The most distinctive residue of this site was a cysteine, the second in a run reading cysteine, cysteine, methionine, cysteine. The run belonged to glutaredoxin 14 from Mesangiospermae, one of a family of small redox enzymes that work through active-site cysteines. The binder was a helical miniprotein of 89 residues. A structure prediction model generated both the structures and the binding outcomes described here; nothing was measured.

Target, glutaredoxin 14: MDRVAKLASQKAVVIFSKSSCCMCHAIKRLFYDQGVSPAIYELDEDSRGKEMEWALMRLGCNPSVPAVFIGGKFVGSANTVMTLQLNGSLKKLLKEAGALWL
Binder, starting design: ESFIREFFSEEEIEFLRELKRRVRNVSPEQAPDAERLVETVGESMLENAMERAEESGTPKKFDEEHHRAFREFIETARRVVRELIRARR

Predicted complex (target, then binder):
């Protein structure tokens, strides 16, 4: 199991991020504003960050961050999260993963 | 806007443009979710850009014109969302 898959399976919401990325901060804030506390992994602060960035790009995440996993499944990057938020599916995914109650 | 390009990558600018474009197609039923996204993006990306500017030092200055330019940039999305909310009543 690669490092991305291992980390992504450990919490209901996992976000791979870079601390210098404005879109990453916006996506993190969006989850926090909904009452969700995702696990955050900052690739630019991790010694294996380049390895993980490669793995995310192989999953189709371009740019490599933010990369969002819900319920252990890759959801997408910032544009995908925007789409899910705007069509109402994000809340459903969060509830299915146990990240939201109600 | 050229002021925004001083502090945001091309990818970040395209994300903001896409947000502005997509809110025009959101149904009134989804307006609260669109409002949350617009507010969150507007506040978070501005705050992060200001922090990056402070850390980098020169030659950047995130001054009042940059604040105004960004707020005007996001305001069009806010207006669209407000109209959608009014349409719901």
């Amino acid at each position: 199991m690669d490092r991305v898959a291992k980390l992504a399976s450990q919490k209901a919401v996992v976000i791979f991020s870079k601390s210098s990325c404005c879109m990453c901060h916006a996506i993190k804030r969006l989850f926090y504003d909904q009452g969700v506390s995702p696990a955050i992994y900052e690739l630019d602060e991790d010694s294996r960050g380049k390895e993980m960035e490669w793995a995310l790009m192989r999953l189709g995440c371009n740019p490599s961050v933010p990369a969002v996993f819900i319920g252990g499944k890759f959801v997408g990057s910032a544009n995908t999260v925007m789409t899910l938020q705007l069509n109402g599916s994000l809340k459903k995914l969060l509830k299915e993963a146990g990240a939201l109650w109600l | 806007e050229s002021f925004i390009r001083e502090f945001f990558s091309e990818e970040e600018i395209e994300f903001l443009r896409e947000l502005k474009r997509r809110v025009r197609n959101v149904s009134p039923e989804q307006a609260p979710d669109a409002e949350r996204l617009v507010e969150t993006v507007g506040e978070s990306m501005l705050e992060n850009a200001m922090e990056r500017a402070e850390e980098s030092g020169t030659p950047k200055k995130f001054d009042e014109e940059h604040h105004r330019a960004f707020r005007e940039f996001i305001e069009t999305a806010r207006r669209v969302v407000r109209e959608l909310i009014r349409a719901r009543r």

The cysteine in question was C22 of the target. It sat at the start of a helix that continued through M23, H25, A26, R29 and L30 to D33. A second helix, from A78 to N87, ran along the other side of the site, and P63 and G88 lay in loops at its edges. The surface was therefore mixed: sulfur and hydrocarbon in the middle, with charge at R29 and D33.

The starting design met it with two helices. From the binder's helix 2 and the loop before it, F8 and E12 reached C22, E11 touched P63, and F15 lay against M23, A78, N79 and M82. From helix 3, L37 covered L30, M82, Q85 and L86, T40 and E47 met R29, and N48 sat over C22 and H25. Each variant below carried one or two swaps and was compared with the current lead, which at the outset was this design.

The first variant carried Q30T, near the start of the binder's helix 3, where Q30 had packed against the target's N87. The swap brought no predicted change of note, and the starting design remained the lead. T30 kept the contact with N87 and added a side-chain hydrogen bond to the backbone of L86. One more polar contact at this exposed edge may simply have been worth little.

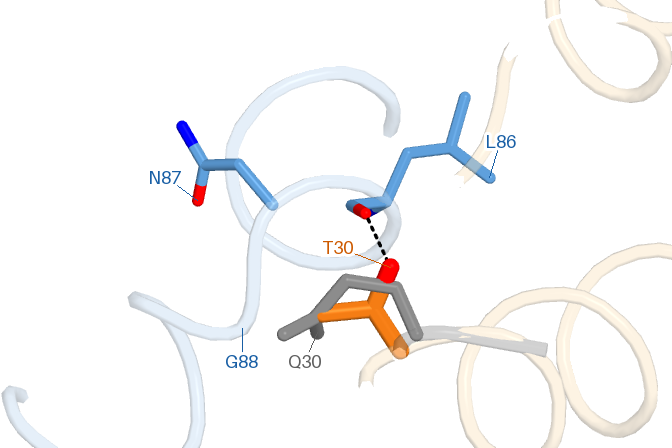
Q30T beside the target's L86, N87 and G88, with the old side chain in gray, the new one in orange and target residues in blue. Here and below, any dashes link polar atoms that lie close in one sampled model; some don't hold up in repeat predictions, and the text doesn't count them.

Next came L37F, at the middle of the interface, where L37 had rested on L30, M82, Q85 and L86. This was a plain predicted gain, and the variant became the current lead. F37 still packed against L30, M82 and Q85, though its contact with L86 was no longer seen. The likely benefit was the larger, aromatic side chain, which offers more nonpolar surface to L30 and M82.

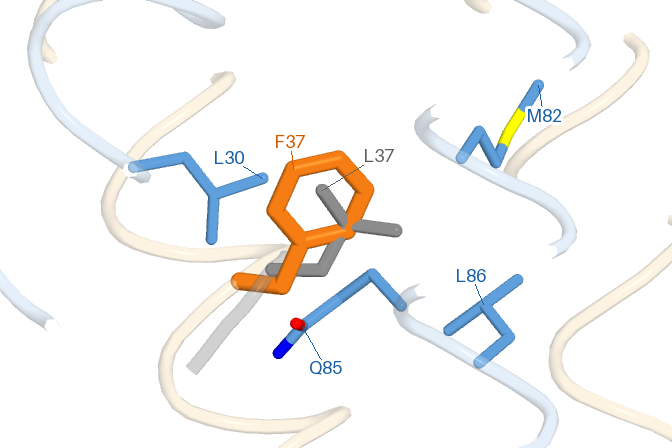
L37F beside the target's L30, M82, Q85 and L86.

A double variant then took F8L and E11L together, at the end of the binder that leads into helix 2. F8 had packed on C22 and E11 on P63. Predicted binding was about level with the lead, which was kept. Neither leucine held a steady contact with the target, and the binder settled in a different pose. The contacts do not explain why so little was lost.

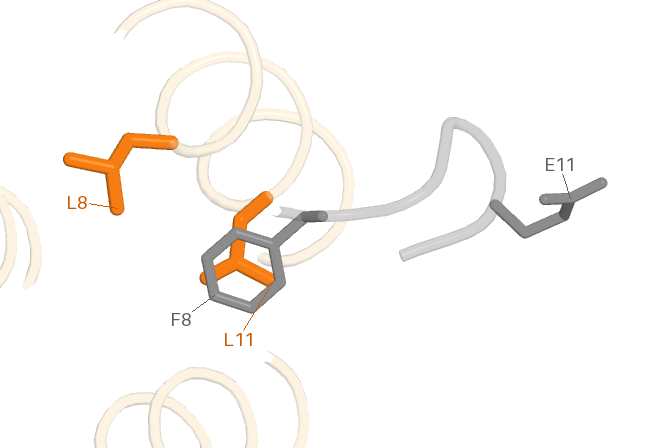
F8L and E11L, with the old binder laid onto the new pose and no target residue close enough to be drawn.

F37Q and R52E were tried together. F37 was packed on L30, M82 and Q85, while R52, further along helix 3, packed on S20 and hydrogen-bonded to its backbone. The result was a large predicted loss, and the lead stood. The model gave no arrangement it could trust, so there are no new contacts to read. One swap put a polar side chain on a largely nonpolar patch and the other reversed a charge; either could have done the harm.

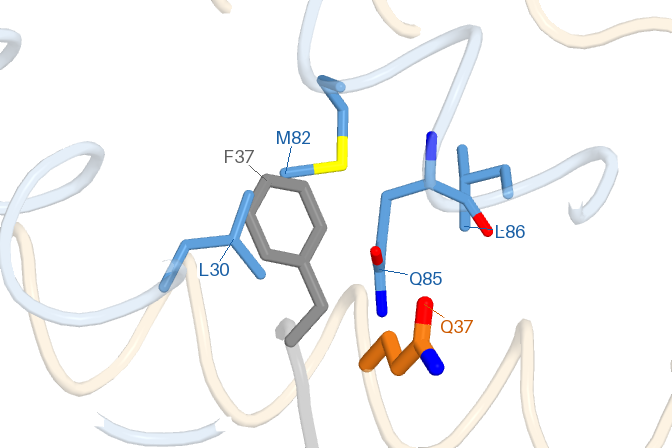
F37Q beside the target's L30, M82, Q85 and L86.

The next pair was E11Q and R22E, both on helix 2. E11 touched P63, and R22 hydrogen-bonded to T83. No real predicted change followed, and the lead was retained. Q11 kept its contact with P63, while E22 kept the hydrogen bond and also packed on T83 and L86. Since T83 is uncharged, it plausibly accommodated either sign of charge at position 22.

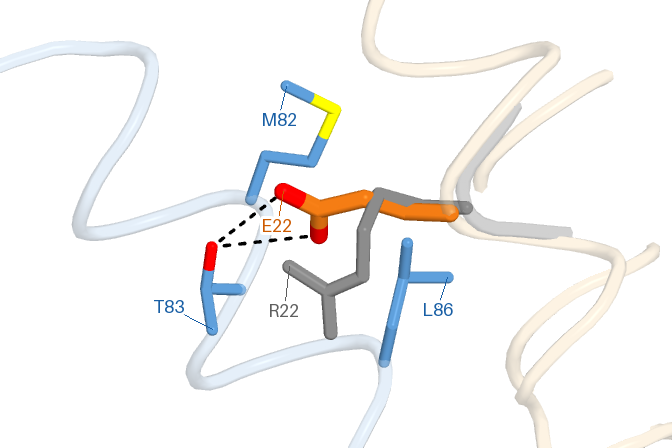
R22E beside the target's M82, T83 and L86.

E12I was combined with Q30Y. E12 packed on C22 and M23 and hydrogen-bonded to the backbone of C22; Q30 lay against N87 and G88. Here the model predicted a large loss, so the lead did not move. No dependable pose emerged for either new side chain. Isoleucine cannot make the side-chain hydrogen bond that E12 made, which may have mattered, but the tyrosine cannot be cleared.

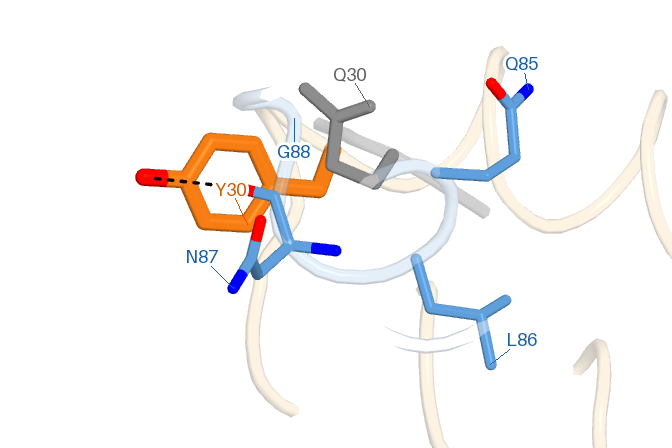
Q30Y beside the target's Q85, L86, N87 and G88.

Another pair joined Q30R to N48A. Q30 still packed on N87 and G88. N48 was richly bonded, with hydrogen bonds to H25 and to the backbone of S19 and C22, as well as packing on C22 and H25. The variant showed a plain predicted gain and was carried forward as the lead. R30 hydrogen-bonded to the backbone of Q85 and L86 and packed on G88. A48 gave up every hydrogen bond but stayed against C22 and H25, the binder's M45 now reached M23, and a salt bridge between the binder's D33 and the target's K91 disappeared. The longer, charged arginine probably helped by reaching more backbone, though the two swaps were not separated.

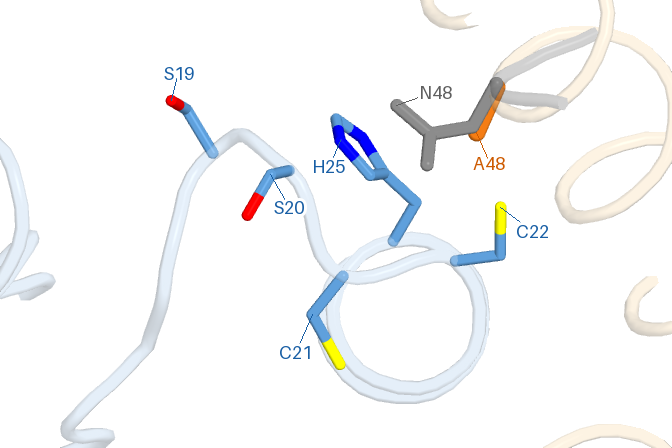
N48A beside the target's S19, S20, C21, C22 and H25.

E12Q and A48S were both small changes beside C22. E12 still packed on C22 and M23 and bonded to the C22 backbone, and A48 touched C22 and H25. Together they produced a large predicted loss and were not kept. Q12 and S48 each packed on C22 alone, the hydrogen bond from position 12 was gone, and F8 no longer touched C22. The loss of E12's negative charge is a plausible cause, but the serine came with it.

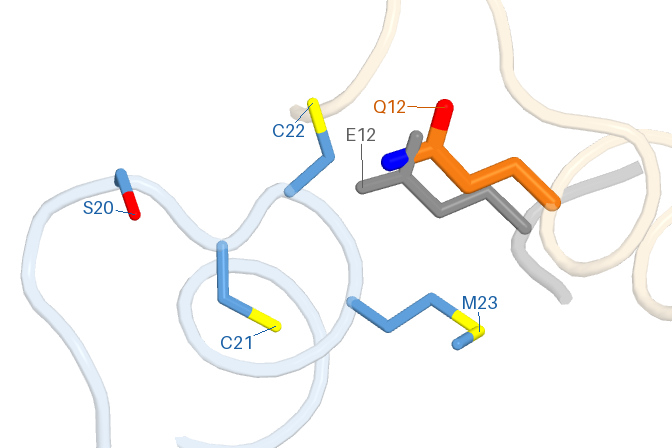
E12Q beside the target's S20, C21, C22 and M23.

In the following variant, R30K accompanied M45L. R30 held the backbone of Q85 and L86 and packed on G88, and M45 packed on C22, M23 and A26. Predicted binding fell by a large margin, leaving the lead in place. K30 packed on N87 and G88 without the backbone hydrogen bonds, and L45 kept only C22. Lysine preserves the charge but has fewer hydrogen-bonding groups than arginine, and leucine is shorter than methionine, so both swaps may have contributed.

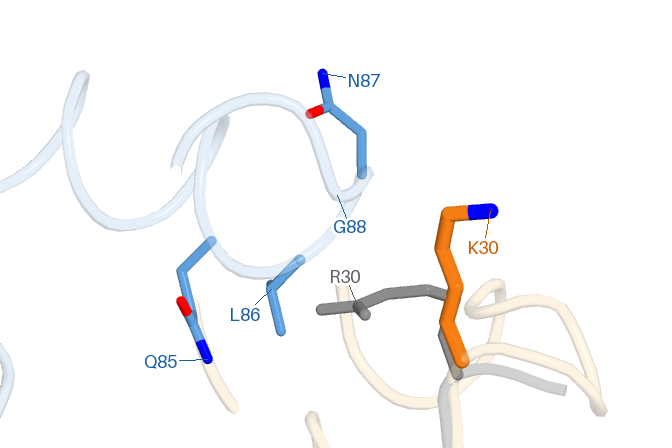
R30K beside the target's Q85, L86, N87 and G88.

F8E was paired with V41I. F8 packed on C22, whereas V41, on helix 3, only grazed A26. Again the outcome was a large predicted loss, and the lead was unchanged. E8 found no steady partner, while I41 did settle on A26; elsewhere R30 lost G88. A charged group in place of an aromatic one near C22 is the likelier culprit, although F8L had also given up that contact, in a different pose, at no predicted cost.

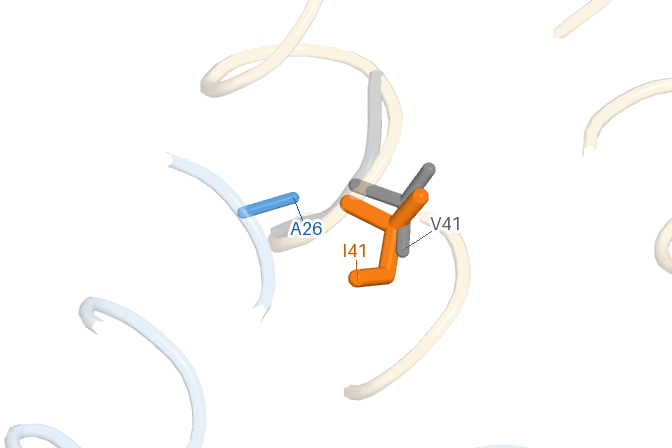
V41I beside the target's A26.

R22Q and T40I were introduced together. R22 hydrogen-bonded to T83, and T40 packed on R29. The pair gave a plain predicted gain and became the current lead. Q22 kept its bond to T83 and packed on M82, T83 and L86. I40 lay against R29, L30 and D33, the binder's R36 formed a salt bridge with the target's D33, and F37 regained L86. The greater nonpolar surface of isoleucine probably suited L30, but the trial did not isolate it from the glutamine.

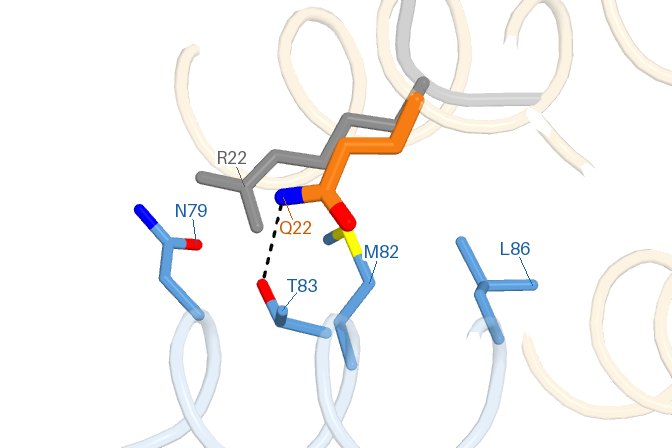
R22Q beside the target's N79, M82, T83 and L86.

Two neighbors on helix 2 were changed in E12M and F15W. E12 held C22 and M23 as before, and F15 packed on M23, A78 and M82. Despite many new contacts, this was a large predicted loss, and the lead remained. W15 touched M23, A26, I27, A78, N79 and M82 and hydrogen-bonded to N79 and to the backbone of A78. M12 still packed on C22 and M23, but without the hydrogen bond. Tryptophan's bulk may have disturbed its surroundings, since F37 lost L86 and A48 lost H25; the missing charge at position 12 is an equally open explanation.

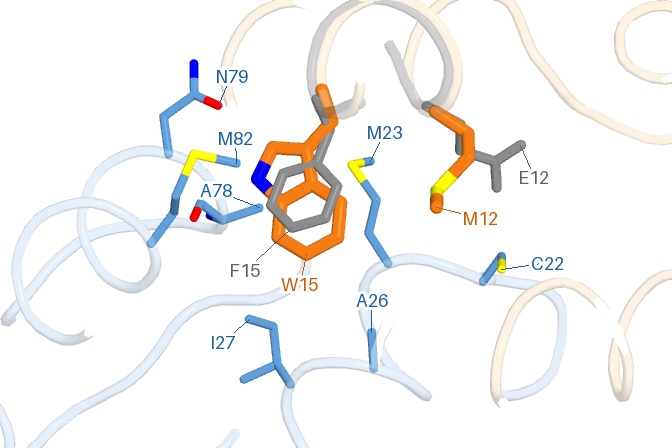
F15W and E12M beside the target's C22, M23, A26, I27, A78, N79 and M82.

E12L came with E43Y. E12 had its usual packing and backbone hydrogen bond at C22, and E43 formed a salt bridge with R29. The predicted loss was large, and the lead was not replaced. The model settled on no reliable pose. Both swaps removed a negative charge, one from beside C22 and one from opposite the positive R29, so the cause cannot be assigned to either.

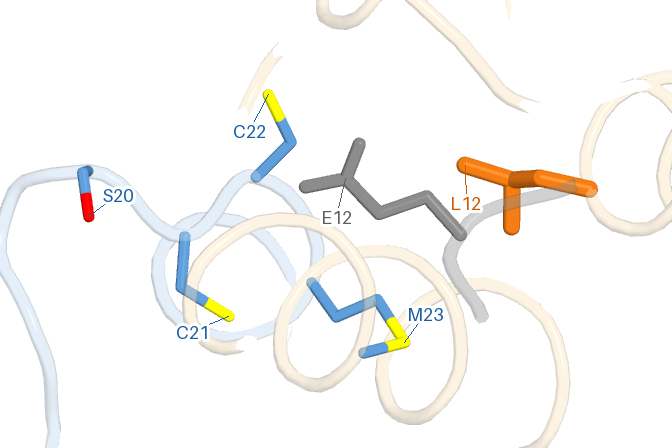
E12L, laid onto the earlier design's pose, beside the target's S20, C21, C22 and M23.

V23A and I40V each trimmed a nonpolar side chain. V23 barely met L86, and I40 packed on R29, L30 and D33. A predicted loss followed, smaller than the large ones above, and the lead was kept. A23 made the same marginal contact as V23, whereas V40 retained only R29, and R36 no longer packed on the target's D33. The shorter reach of valine is the likelier reason.

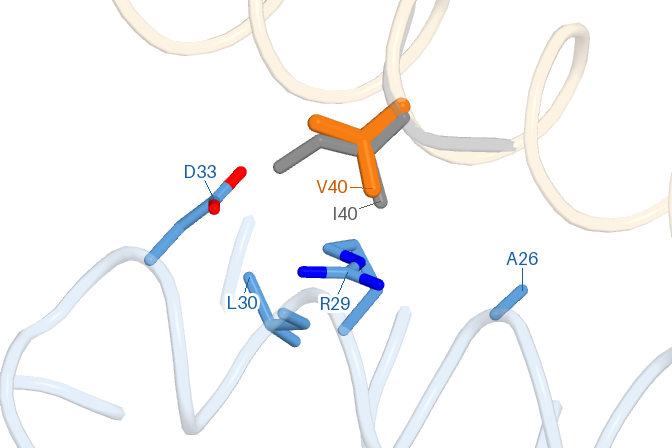
I40V beside the target's A26, R29, L30 and D33.

E11Q returned, this time with Q22S. E11 packed on P63; Q22 packed on M82, T83 and L86 and hydrogen-bonded to T83. Predicted binding hardly moved, and the lead stayed as it was. Q11 still touched P63, but S22 was left with only a faint contact with L86. Q22's contacts therefore seemed to add little, perhaps because this position lies toward the rim.

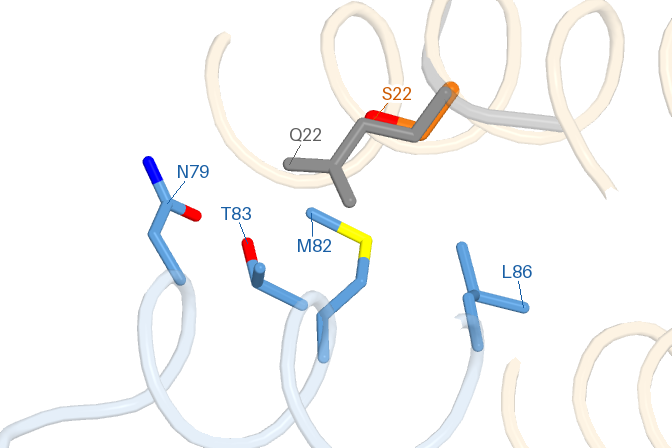
Q22S beside the target's N79, M82, T83 and L86.

Q22T was joined by A48Y. Q22 had the contacts just described, and A48 sat against C22 and H25. The model returned a large predicted loss, and the lead held. T22 touched nothing steadily. Y48 packed on S20, C21 and C22 and hydrogen-bonded to the backbone of S20, but the binder shifted, and F8, E11 and E12 lost their contacts with C22, P63 and the C22 backbone respectively. Tyrosine's bulk was the probable cause, given how little Q22S had cost.

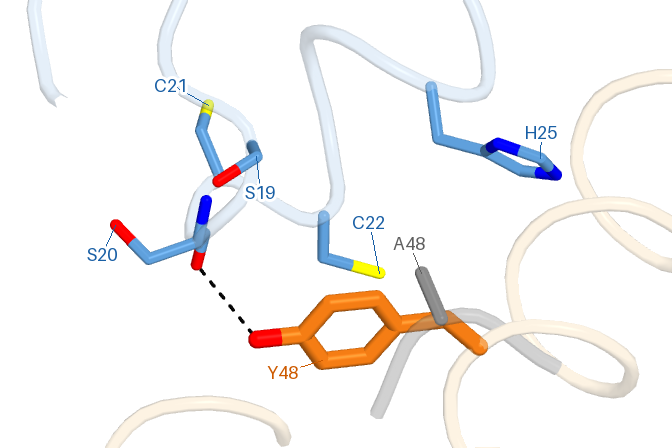
A48Y beside the target's S19, S20, C21, C22 and H25.

F15I and R52N were swapped together. F15 packed on M23, A78 and M82, and R52 packed on S20 and bonded to its backbone. A large predicted loss resulted, and the lead was retained. No trustworthy pose was obtained. Isoleucine lacks the aromatic ring of F15, and asparagine lacks the charge and length of R52; either loss could have mattered.

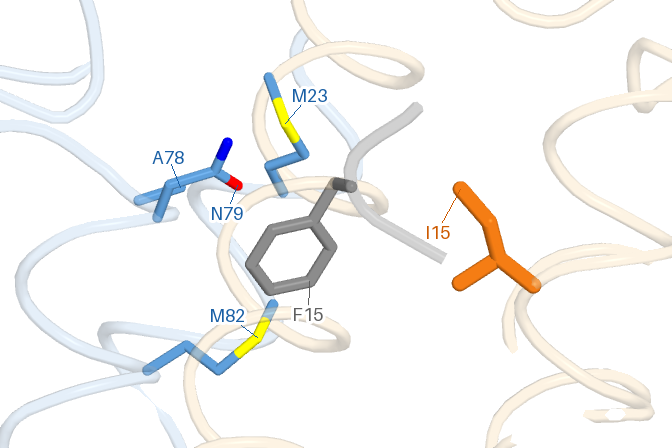
F15I, laid onto the earlier design's pose, beside the target's M23, A78, N79 and M82.

The best design overall was thus the lead set by R22Q and T40I, which also carried L37F, Q30R and N48A. Against the starting design it showed a large predicted gain.

Binder, best design: ESFIREFFSEEEIEFLRELKRQVRNVSPERAPDAERFVEIVGESMLEAAMERAEESGTPKKFDEEHHRAFREFIETARRVVRELIRARR

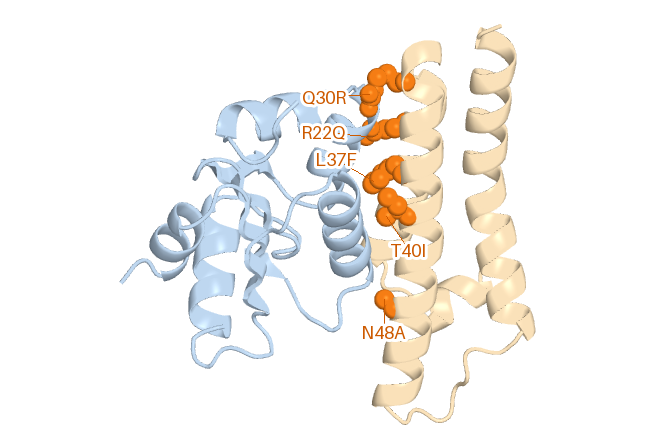
The whole complex, with the target in pale blue, the binder in pale orange and the side chains that differ from the start as orange spheres.

Taken together, the predictions favored a binder that set nonpolar side chains along the groove between the target's two helices and placed charge selectively around them. Position 37 was the clearest case: phenylalanine over L30, M82 and Q85 improved on leucine in a swap made alone. Isoleucine at 40 appeared to suit L30 and the flanks of R29 and D33, and valine seemed too short. F15 was best left as phenylalanine, since tryptophan and isoleucine both appeared in variants with large losses, though never alone.

Beside C22, the predictions favored glutamate at 12. Isoleucine, glutamine, methionine and leucine all coincided with large losses, each with a second swap alongside. A small residue was favored at 48, where alanine accompanied a gain and tyrosine a shifted pose. At 30, arginine looked better than lysine for holding the backbone of Q85 and L86, and M45 looked worth keeping, but those two were changed together. E43 and R36, facing R29 and D33 of opposite charge, were sensible to retain, as was R52 at S20, though none was tested alone.

Positions 11 and 22 were forgiving: glutamine at 11, and glutamate or serine at 22, cost almost nothing. The changes to avoid were a polar residue at 37, a negative charge at 8 and bulk at 48, with the caution that each was seen only in company. Contact number was also a poor guide, for W15 gained many contacts in a variant predicted to bind far less well.